The target is a bacterial four helix bundle protein, with this sequence: MNLEELEVYQLSMEFGENIWNIVAKWNYFEKDTVGKQLVKSADSIAANLSEGFGRYFYKENRQFCYYSRGSLFEARTWITKAHNRKLINENDFNKFIESLDYIGKKLNNYIKSIGKNQ

The starting design is a 75-residue minibinder: PSPEERRAGEEKLRAFARSMADAYRRVTGEDISAELDEAAAPSLGRMFAVLLTRVIQNPELKEEYARRWEELRAQ

Predicted complex (target, then binder):
């Protein structure tokens, strides 16, 4: 395990920071409701990947990668809710969805590589 | 895995992290070994969160991580 592991982690960390920067501009009610859920799910993508890195055995690492993928879908839900509630404009919404789709592809490829060769 | 196998695997991961702390110190001059040890106390996942955050910001260290990781897994 390899540069792909570092790449998907790096992308996930960048996504979490970008979400933090957007939520930081929201008022208290928005932060305390949607913001909390969005930041938590966004940060969990990388957090679950790092927990998987701490697992020597491939099956345990793979399980945390599945948790990370679950967090990715949760973050997508909260981004969609934020957009519907006009907390994220159309351009930022599209950029976030594209980022999650790209991370999702990298994560799926990484999951396939676990234990391979290997 | 057995408790013995799990402990042996964790020791290999800790040794890997220490070797990367040494590489980090040689490249940057900063000693992060105590920070990694503190993070590892609750979980190795937290240790790796700290390590990866430091490593991915430096191209030299990213390459060294990948190289040493492959060596670990080839054993």
């Amino acid at each position: 395990m390899n540069l792909e592991e570092l790449e998907v982690y790096q992308l996930s960390m960048e996504f979490g920071e970008n979400i933090w920067n957007i939520v930081a501009k929201w008022n208290y009610f928005e932060k305390d409701t949607v913001g909390k859920q969005l930041v938590k799910s966004a940060d969990s993508i990388a957090a679950n990947l790092s927990e998987g890195f701490g697992r020597y055995f491939y099956k345990e690492n793979r399980q945390f990668c599945y948790y990370s993928r679950g967090s990715l879908f949760e973050a997508r839900t909260w981004i969609t809710k934020a957009h519907n509630r006009k907390l994220i404009n159309e351009n930022d919404f599209n950029k976030f969805i594209e980022s999650l789709d790209y991370i999702g592809k990298k994560l799926n490829n990484y999951i396939k590589s676990i234990g391979k060769n290997q | 895995p057995s408790p013995e196998e799990r402990r042996a695997g964790e020791e290999k991961l800790r040794a890997f992290a220490r070797s990367m702390a040494d590489a980090y110190r040689r490249v940057t001059g900063e000693d992060i070994s105590a920070e990694l040890d503190e993070a590892a106390a609750p979980s190795l996942g937290r240790m790796f969160a700290v390590l990866l955050t430091r490593v991915i910001q430096n191209p030299e260290l990213k390459e060294e991580y990948a190289r040493r990781w492959e060596e670990l897994r080839a054993q």

The site combines a helical surface, including target L3, L6, Y9, Q10, F53 and G54, with a loop carrying target R55, Y56 and F57. The binder's helix 1 lies against the loop, helix 3 covers the helical surface, and helix 4 reaches both the target's N-terminus and the loop. All structures and effects described here come from computation, with no experiment behind them.

Each candidate carries one or two binder substitutions and is compared with the incumbent, the best design up to that point.

## Candidate 1

L44→G and W69→M together are expected to reduce affinity greatly. In helix 3, L44 rests against target G54, which a glycine hardly reaches. In helix 4, W69 lies on target M1, whereas methionine meets N2. Binder E70 also loses M1, and binder R73 loses its hydrogen bond to the target Y56 backbone. Lost packing and glycine's poor helix propensity are both plausible causes, but the two substitutions cannot be separated.

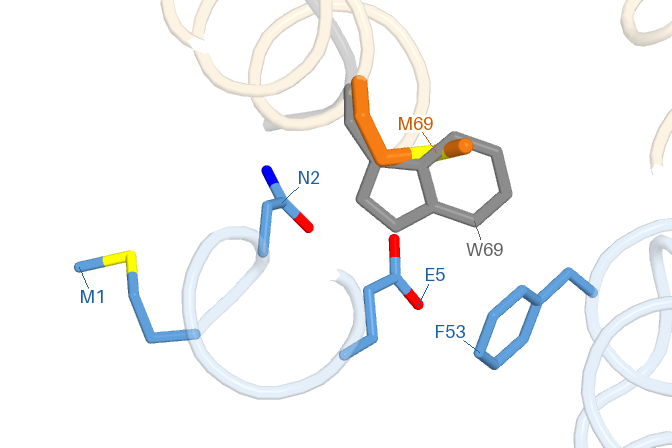
W69→M near target M1, N2, E5 and F53, with the old side chain gray, the new one orange and target residues blue. The close-ups each come from a single predicted structure, whose polar contacts are dashed; the text follows the consensus of the predictions, so the two can differ.

## Candidate 2

With L72→A, predicted affinity is much lower. L72, in helix 4, has no consistent target contact in the starting design, yet the alanine variant cannot be placed reliably on the target. Direct contacts do not explain this; the leucine may support the binder's own fold.

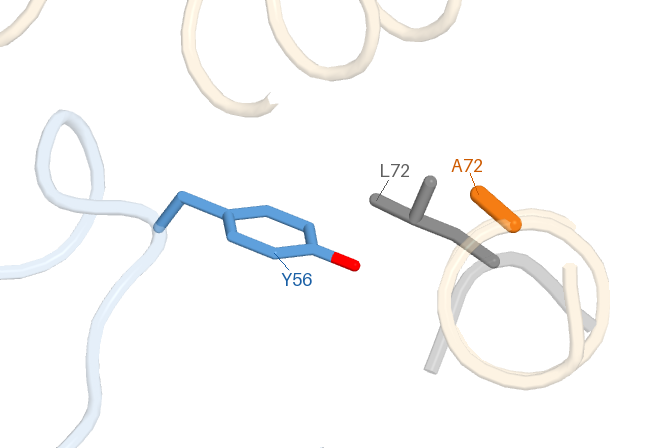
L72→A beside target Y56, overlaid on the incumbent's pose.

## Candidate 3

The A49→M variant is predicted to bind far more weakly. A49, in helix 3, makes a backbone hydrogen bond to target Y9. Methionine packs against target L6, Y9 and F53, but the binder shifts: its L13 leaves target G54 and R55, and its S43 loses a hydrogen bond to target E51. The larger side chain seems to gain local contacts by displacing the rest of the interface.

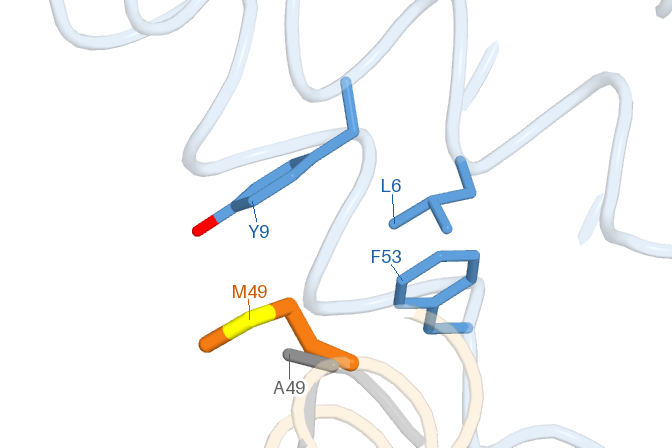
A49→M among target L6, Y9 and F53, with the old binder overlaid on the new pose.

## Candidate 4

Combining L13→V with R73→I sharply decreases predicted affinity. In the incumbent, L13 of helix 1 covers target G54, R55 and Y56, while R73 hydrogen-bonds to the Y56 backbone and lies against Y56 and Y58. No dependable pose emerges for the variant. Valine has less reach and isoleucine cannot donate a side-chain hydrogen bond, so either might loosen the hold on the loop.

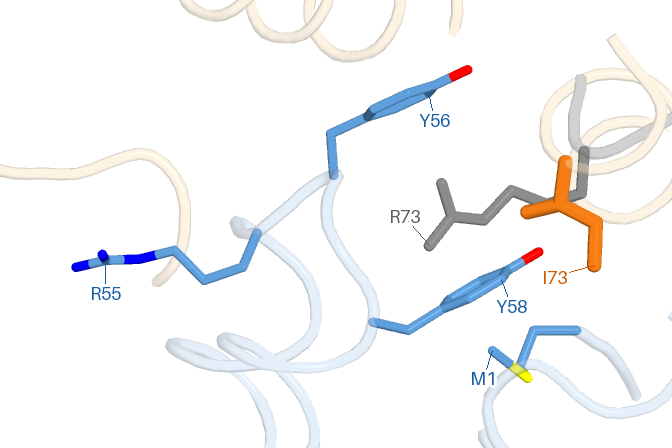
R73→I with target M1, R55, Y56 and Y58, overlaid on the incumbent's pose.

## Candidate 5

I56→L and W69→L together are expected to enhance affinity. At position 56 in helix 3, leucine keeps isoleucine's contacts with target Y9 and Q10. At 69, tryptophan's packing on target M1 gives way to a glancing contact with target E5. Binder R73 gains a salt bridge to that glutamate, while losing the Y56 backbone bond and its contact with Y58.

The new charge pair may help, as may leucine's good fit to a helix, but neither substitution can be credited alone. Both are carried forward in the new incumbent.

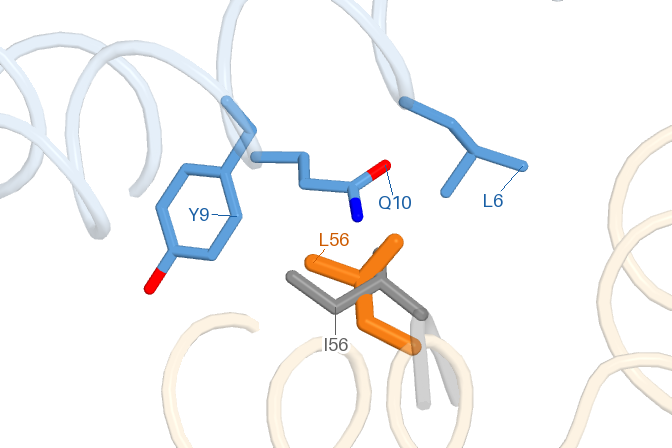
I56→L against target L6, Y9 and Q10.

## Candidate 6

The pair S43→R and Y65→F scores far below the incumbent. S43, in the loop before helix 3, hydrogen-bonds to target E51, and Y65 in helix 4 rests on target L6. The variant's placement is uncertain. It adds bulk at one position and removes a hydroxyl at the other, and this comparison cannot say which matters.

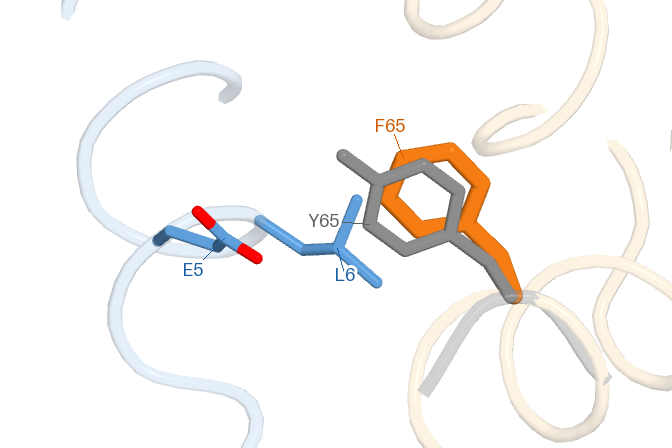
Y65→F near target E5 and L6, overlaid on the incumbent's pose.

## Candidate 7

With L52→I, predicted affinity increases. The incumbent's leucine, in helix 3, contacts target Y9 and F53; isoleucine keeps both and also reaches target L6. Binder Y65 now packs against target E5 and hydrogen-bonds to it, and binder R73 regains target Y58, although binder L56 loses Y9.

The two side chains are isomers, so the gain probably reflects shape: branching nearer the backbone seems to suit this hydrophobic patch. This candidate becomes the incumbent, carrying I52, L56 and L69.

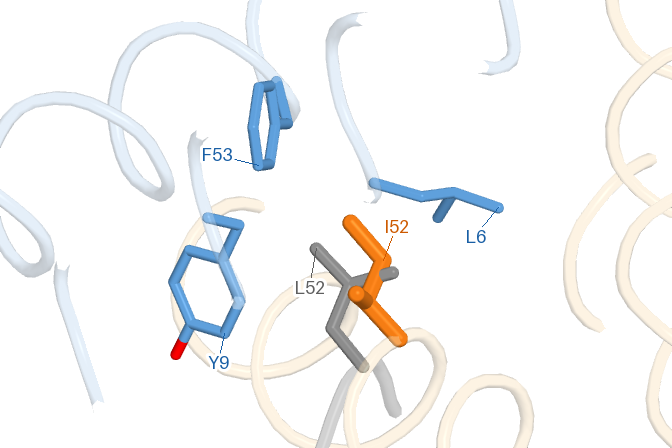
L52→I against target L6, Y9 and F53.

## Candidate 8

K12→R is expected to reduce affinity substantially. K12, in helix 1, both lies along target Y56 and hydrogen-bonds to it. Arginine preserves the charge, yet the modelled complex is unreliable. Its broad, flat guanidinium group may not fit where lysine's compact amine does.

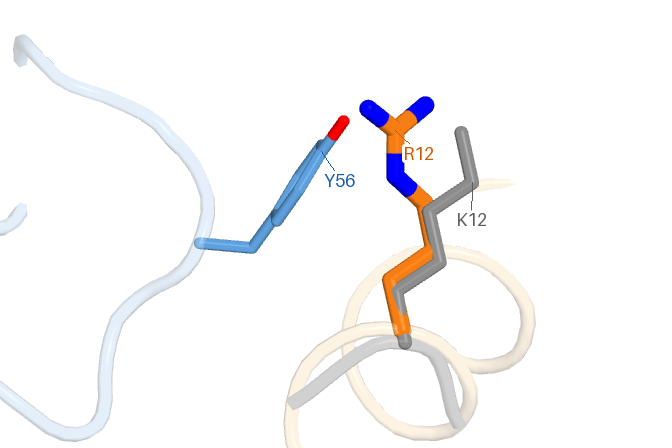
K12→R beside target Y56, overlaid on the incumbent's pose.

## Candidate 9

R6→H leaves predicted affinity about the same. The helix 1 arginine forms a salt bridge with target E60; histidine hydrogen-bonds to E60 instead and packs against target F57. A polar bond plus ring contact appears to be an even trade for the charge pair. The incumbent keeps R6.

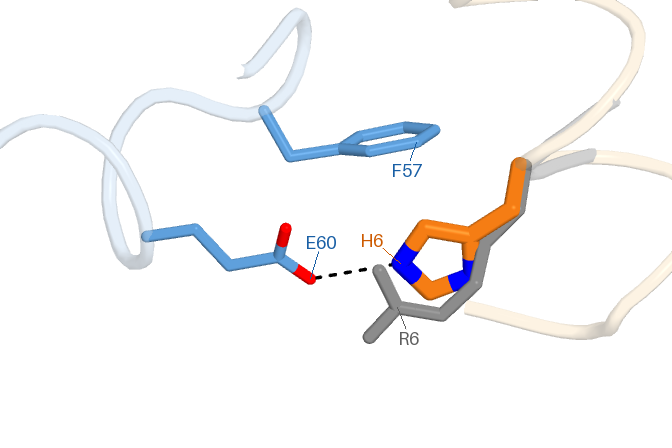
R6→H with target F57 and E60.

## Candidate 10

A binder with G45→K and A66→Y is predicted to bind much more weakly. G45, in helix 3, just grazes target S50, E51 and G54. A66, in helix 4, packs on target L3 and makes a backbone hydrogen bond to N2. The variant finds no convincing pose. Both small residues sit close to the target, so crowding at either is a reasonable guess.

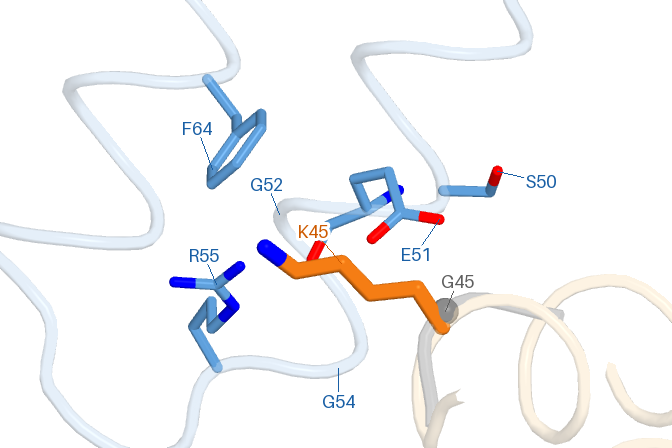
G45→K near target S50, E51, G52, G54, R55 and F64, overlaid on the incumbent's pose.

## Candidate 11

For L56→T with K62→T, predicted affinity is far lower. L56 contacts target L6 and Q10, and K62 in helix 4 also lies against L6. The variant has no well-defined position on the target. Threonine is short, polar and less suited to helices, so the pair probably covers L6 less well.

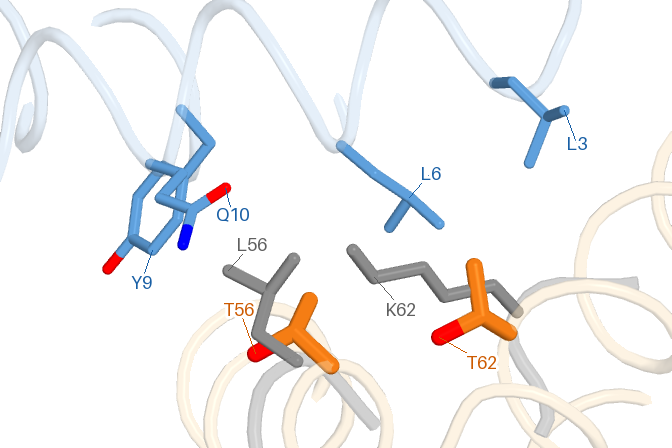
L56→T and K62→T with target L3, L6, Y9 and Q10, overlaid on the incumbent's pose.

## Candidate 12

Predicted affinity decreases steeply with L69→A and E70→D. In the incumbent, L69 packs against target N2 and E70 only brushes it. The variant's binding mode is unresolved. Shortening both side chains could withdraw helix 4 from the target's N-terminus, and aspartate could also destabilize that helix.

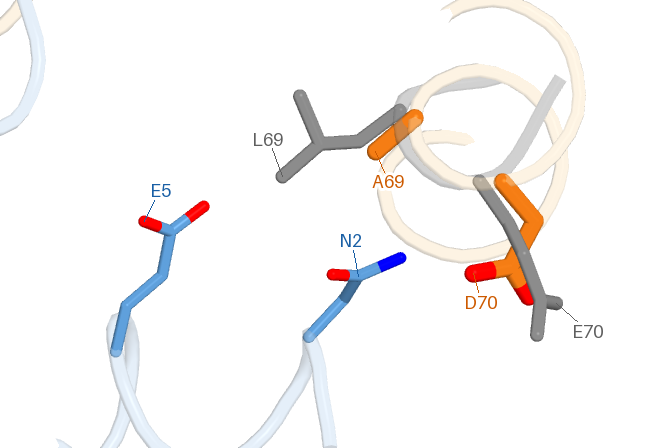
L69→A and E70→D near target N2 and E5, overlaid on the incumbent's pose.

## Candidate 13

L13→V on its own scores well below the incumbent. Leucine spans target G54, R55 and Y56, but valine retains only Y56. Farther away, binder L56 loses target L6 and binder A66 loses target L3; a new backbone hydrogen bond from binder Q75 to target Y56 does not make up for this. Leucine's reach seems to help seat the whole binder, and valine may have been enough to account for candidate 4.

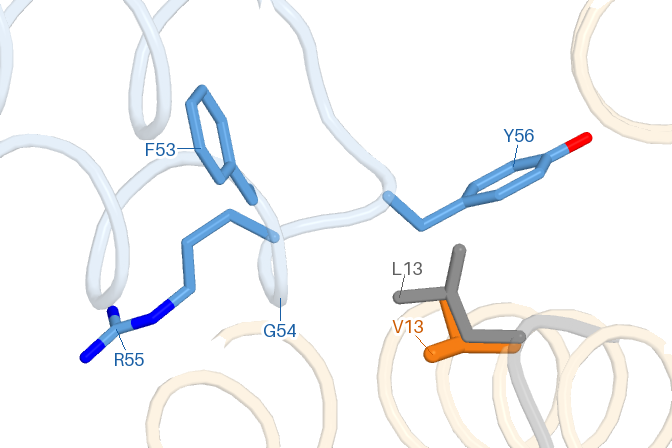
L13→V with target F53, G54, R55 and Y56.

## Candidate 14

R6→G with A66→G is expected to reduce affinity severely. The substitutions remove the side chain that pairs with target E60 and the methyl group resting on target L3, and no trustworthy pose remains. Glycines could also make helices 1 and 4 more flexible. Histidine's tolerance at position 6 does not tell us whether that side chain is dispensable.

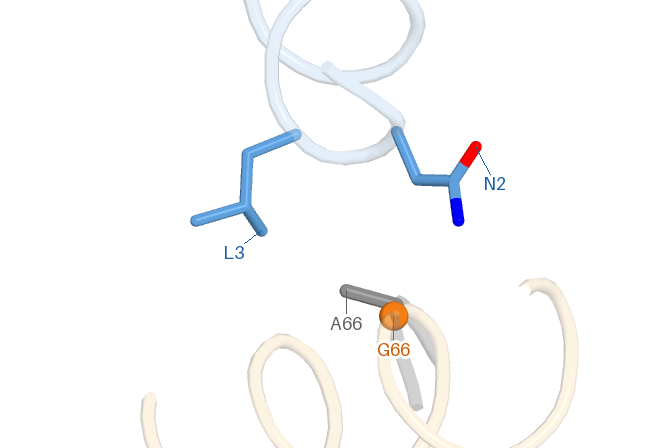
A66→G near target N2 and L3, overlaid on the incumbent's pose.

## Candidate 15

With L13→I, the binder is predicted to bind far more weakly. Leucine's fit across target G54, R55 and Y56 gives way to an uncertain pose. Isoleucine matches leucine in size but, like valine, branches at the β carbon, suggesting that shape matters here. The same exchange was favorable at position 52, so the choice between isomers depends on the surroundings.

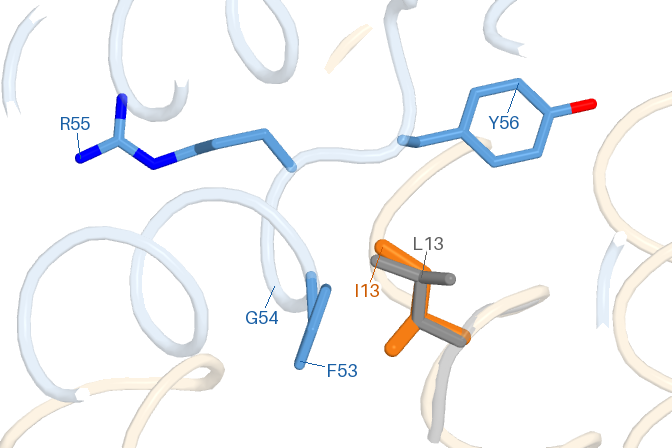
L13→I with target F53, G54, R55 and Y56, overlaid on the incumbent's pose.

## Candidate 16

Predicted affinity is much lower for P1→F with K12→I. The binder's N-terminal proline rests on target F57, and K12 engages target Y56. The variant cannot be positioned with confidence. Isoleucine gives up lysine's hydrogen bond, which fits the sensitivity seen with arginine, although the bulky phenylalanine could contribute.

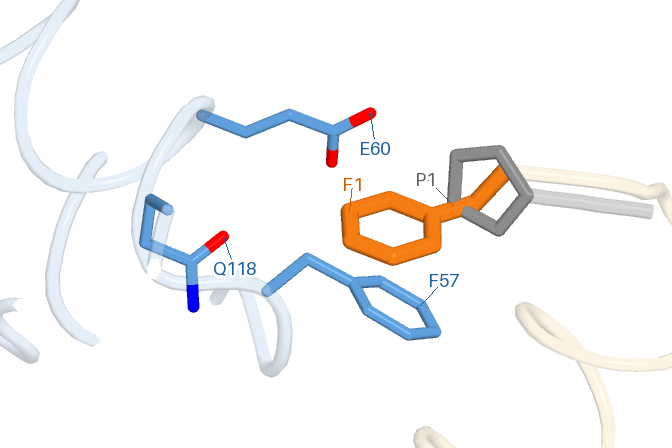
P1→F near target F57, E60 and Q118, overlaid on the incumbent's pose.

## Candidate 17

A49→W and L56→S together cause a large decrease in predicted affinity. A49 now lightly touches target Y9 and S50, while L56 packs on target L6 and Q10. No reliable arrangement is found for the variant. Tryptophan may crowd the interface, as methionine seemed to, and serine offers little nonpolar surface to L6.

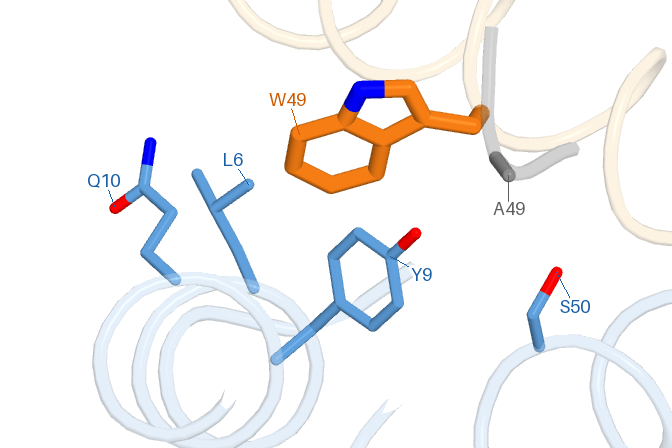
A49→W with target L6, Y9, Q10 and S50.

## Candidate 18

The E5→M and R73→F variant scores far below the incumbent. Binder E5, in helix 1, has only a marginal contact with target F57. R73 hydrogen-bonds to the target Y56 backbone and packs on Y58. The variant's pose is doubtful. Phenylalanine cannot supply that hydrogen bond, a possible cause, though methionine's share is unknown.

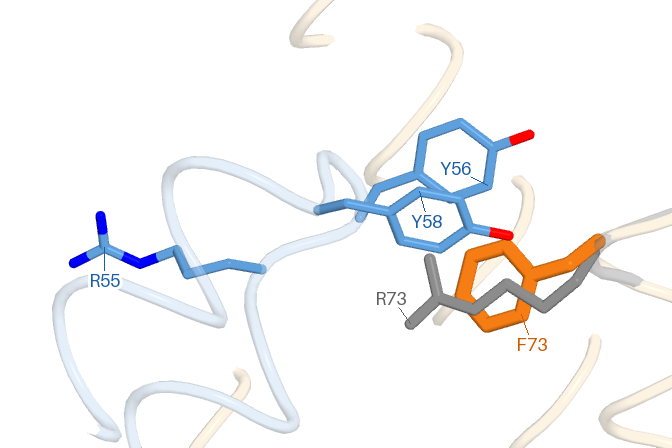
R73→F with target R55, Y56 and Y58, overlaid on the incumbent's pose.

## Candidate 19

S43→R alone is expected to reduce affinity greatly. Serine's hydrogen bond to target E51 becomes a salt bridge, so the contacts do not explain the loss. Perhaps serine shapes the loop into helix 3, or arginine pays too much for being desolvated and immobilized. This substitution may also account for candidate 6, leaving the effect of Y65→F open.

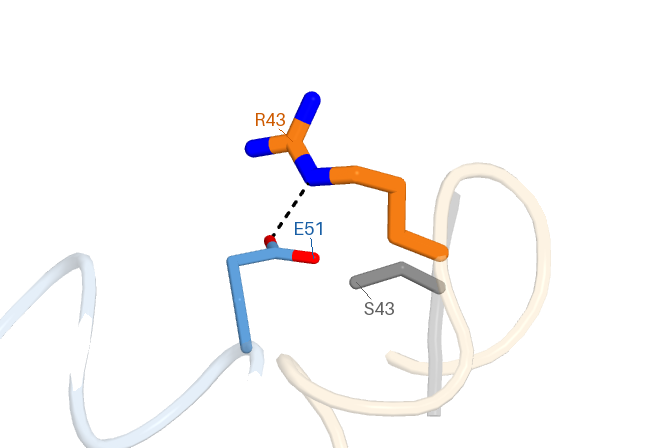
S43→R beside target E51.

## What the target wants

The best design overall is candidate 7, which carries L52→I, I56→L and W69→L. Its modelled interface is confident, and its predicted affinity is higher than that of the starting design.

Its sequence is: PSPEERRAGEEKLRAFARSMADAYRRVTGEDISAELDEAAAPSLGRMFAVLITRVLQNPELKEEYARRLEELRAQ

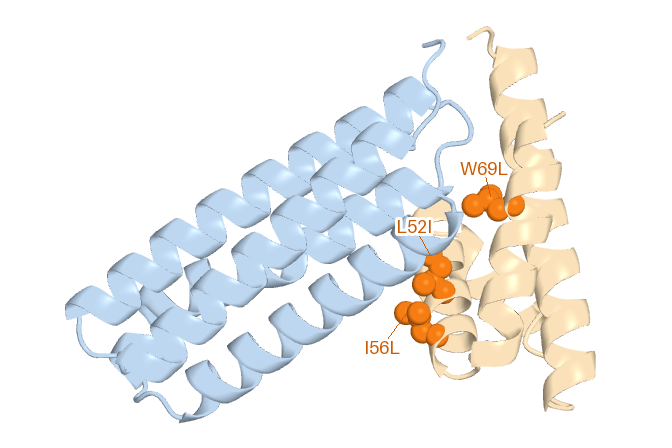
The final complex, with the target pale blue, the binder pale orange and side chains that differ from the start as orange spheres.

On the hydrophobic patch of target L6, Y9 and F53, the predictions favor closely fitted nonpolar side chains, notably isoleucine at binder position 52. Binder F48 and L44 extend this packing to target G54. Leucines at 56 and 69 are favored as a pair, and binder Y65 adds contact with target L6 and a hydrogen bond to target E5.

At the target loop, the predictions favor leucine at binder position 13 and lysine at 12, both against Y56. Binder L72, which also packs on Y56 in the final model, is worth keeping. So is R73, with its bond to the Y56 backbone, although it was only replaced alongside other changes. Opposite target E51, serine is preferred to arginine at binder position 43, while either arginine or histidine at 6 suits target E60.

The predictions argue against bulk at binder position 49 and β-branched residues at 13. Less certainly, since the evidence comes from paired substitutions, they discourage large residues at 45 and 66, short polar ones at 56 and 62, and new glycines in the helices. Throughout, they favor preserving the overall fit above adding a contact or a salt bridge.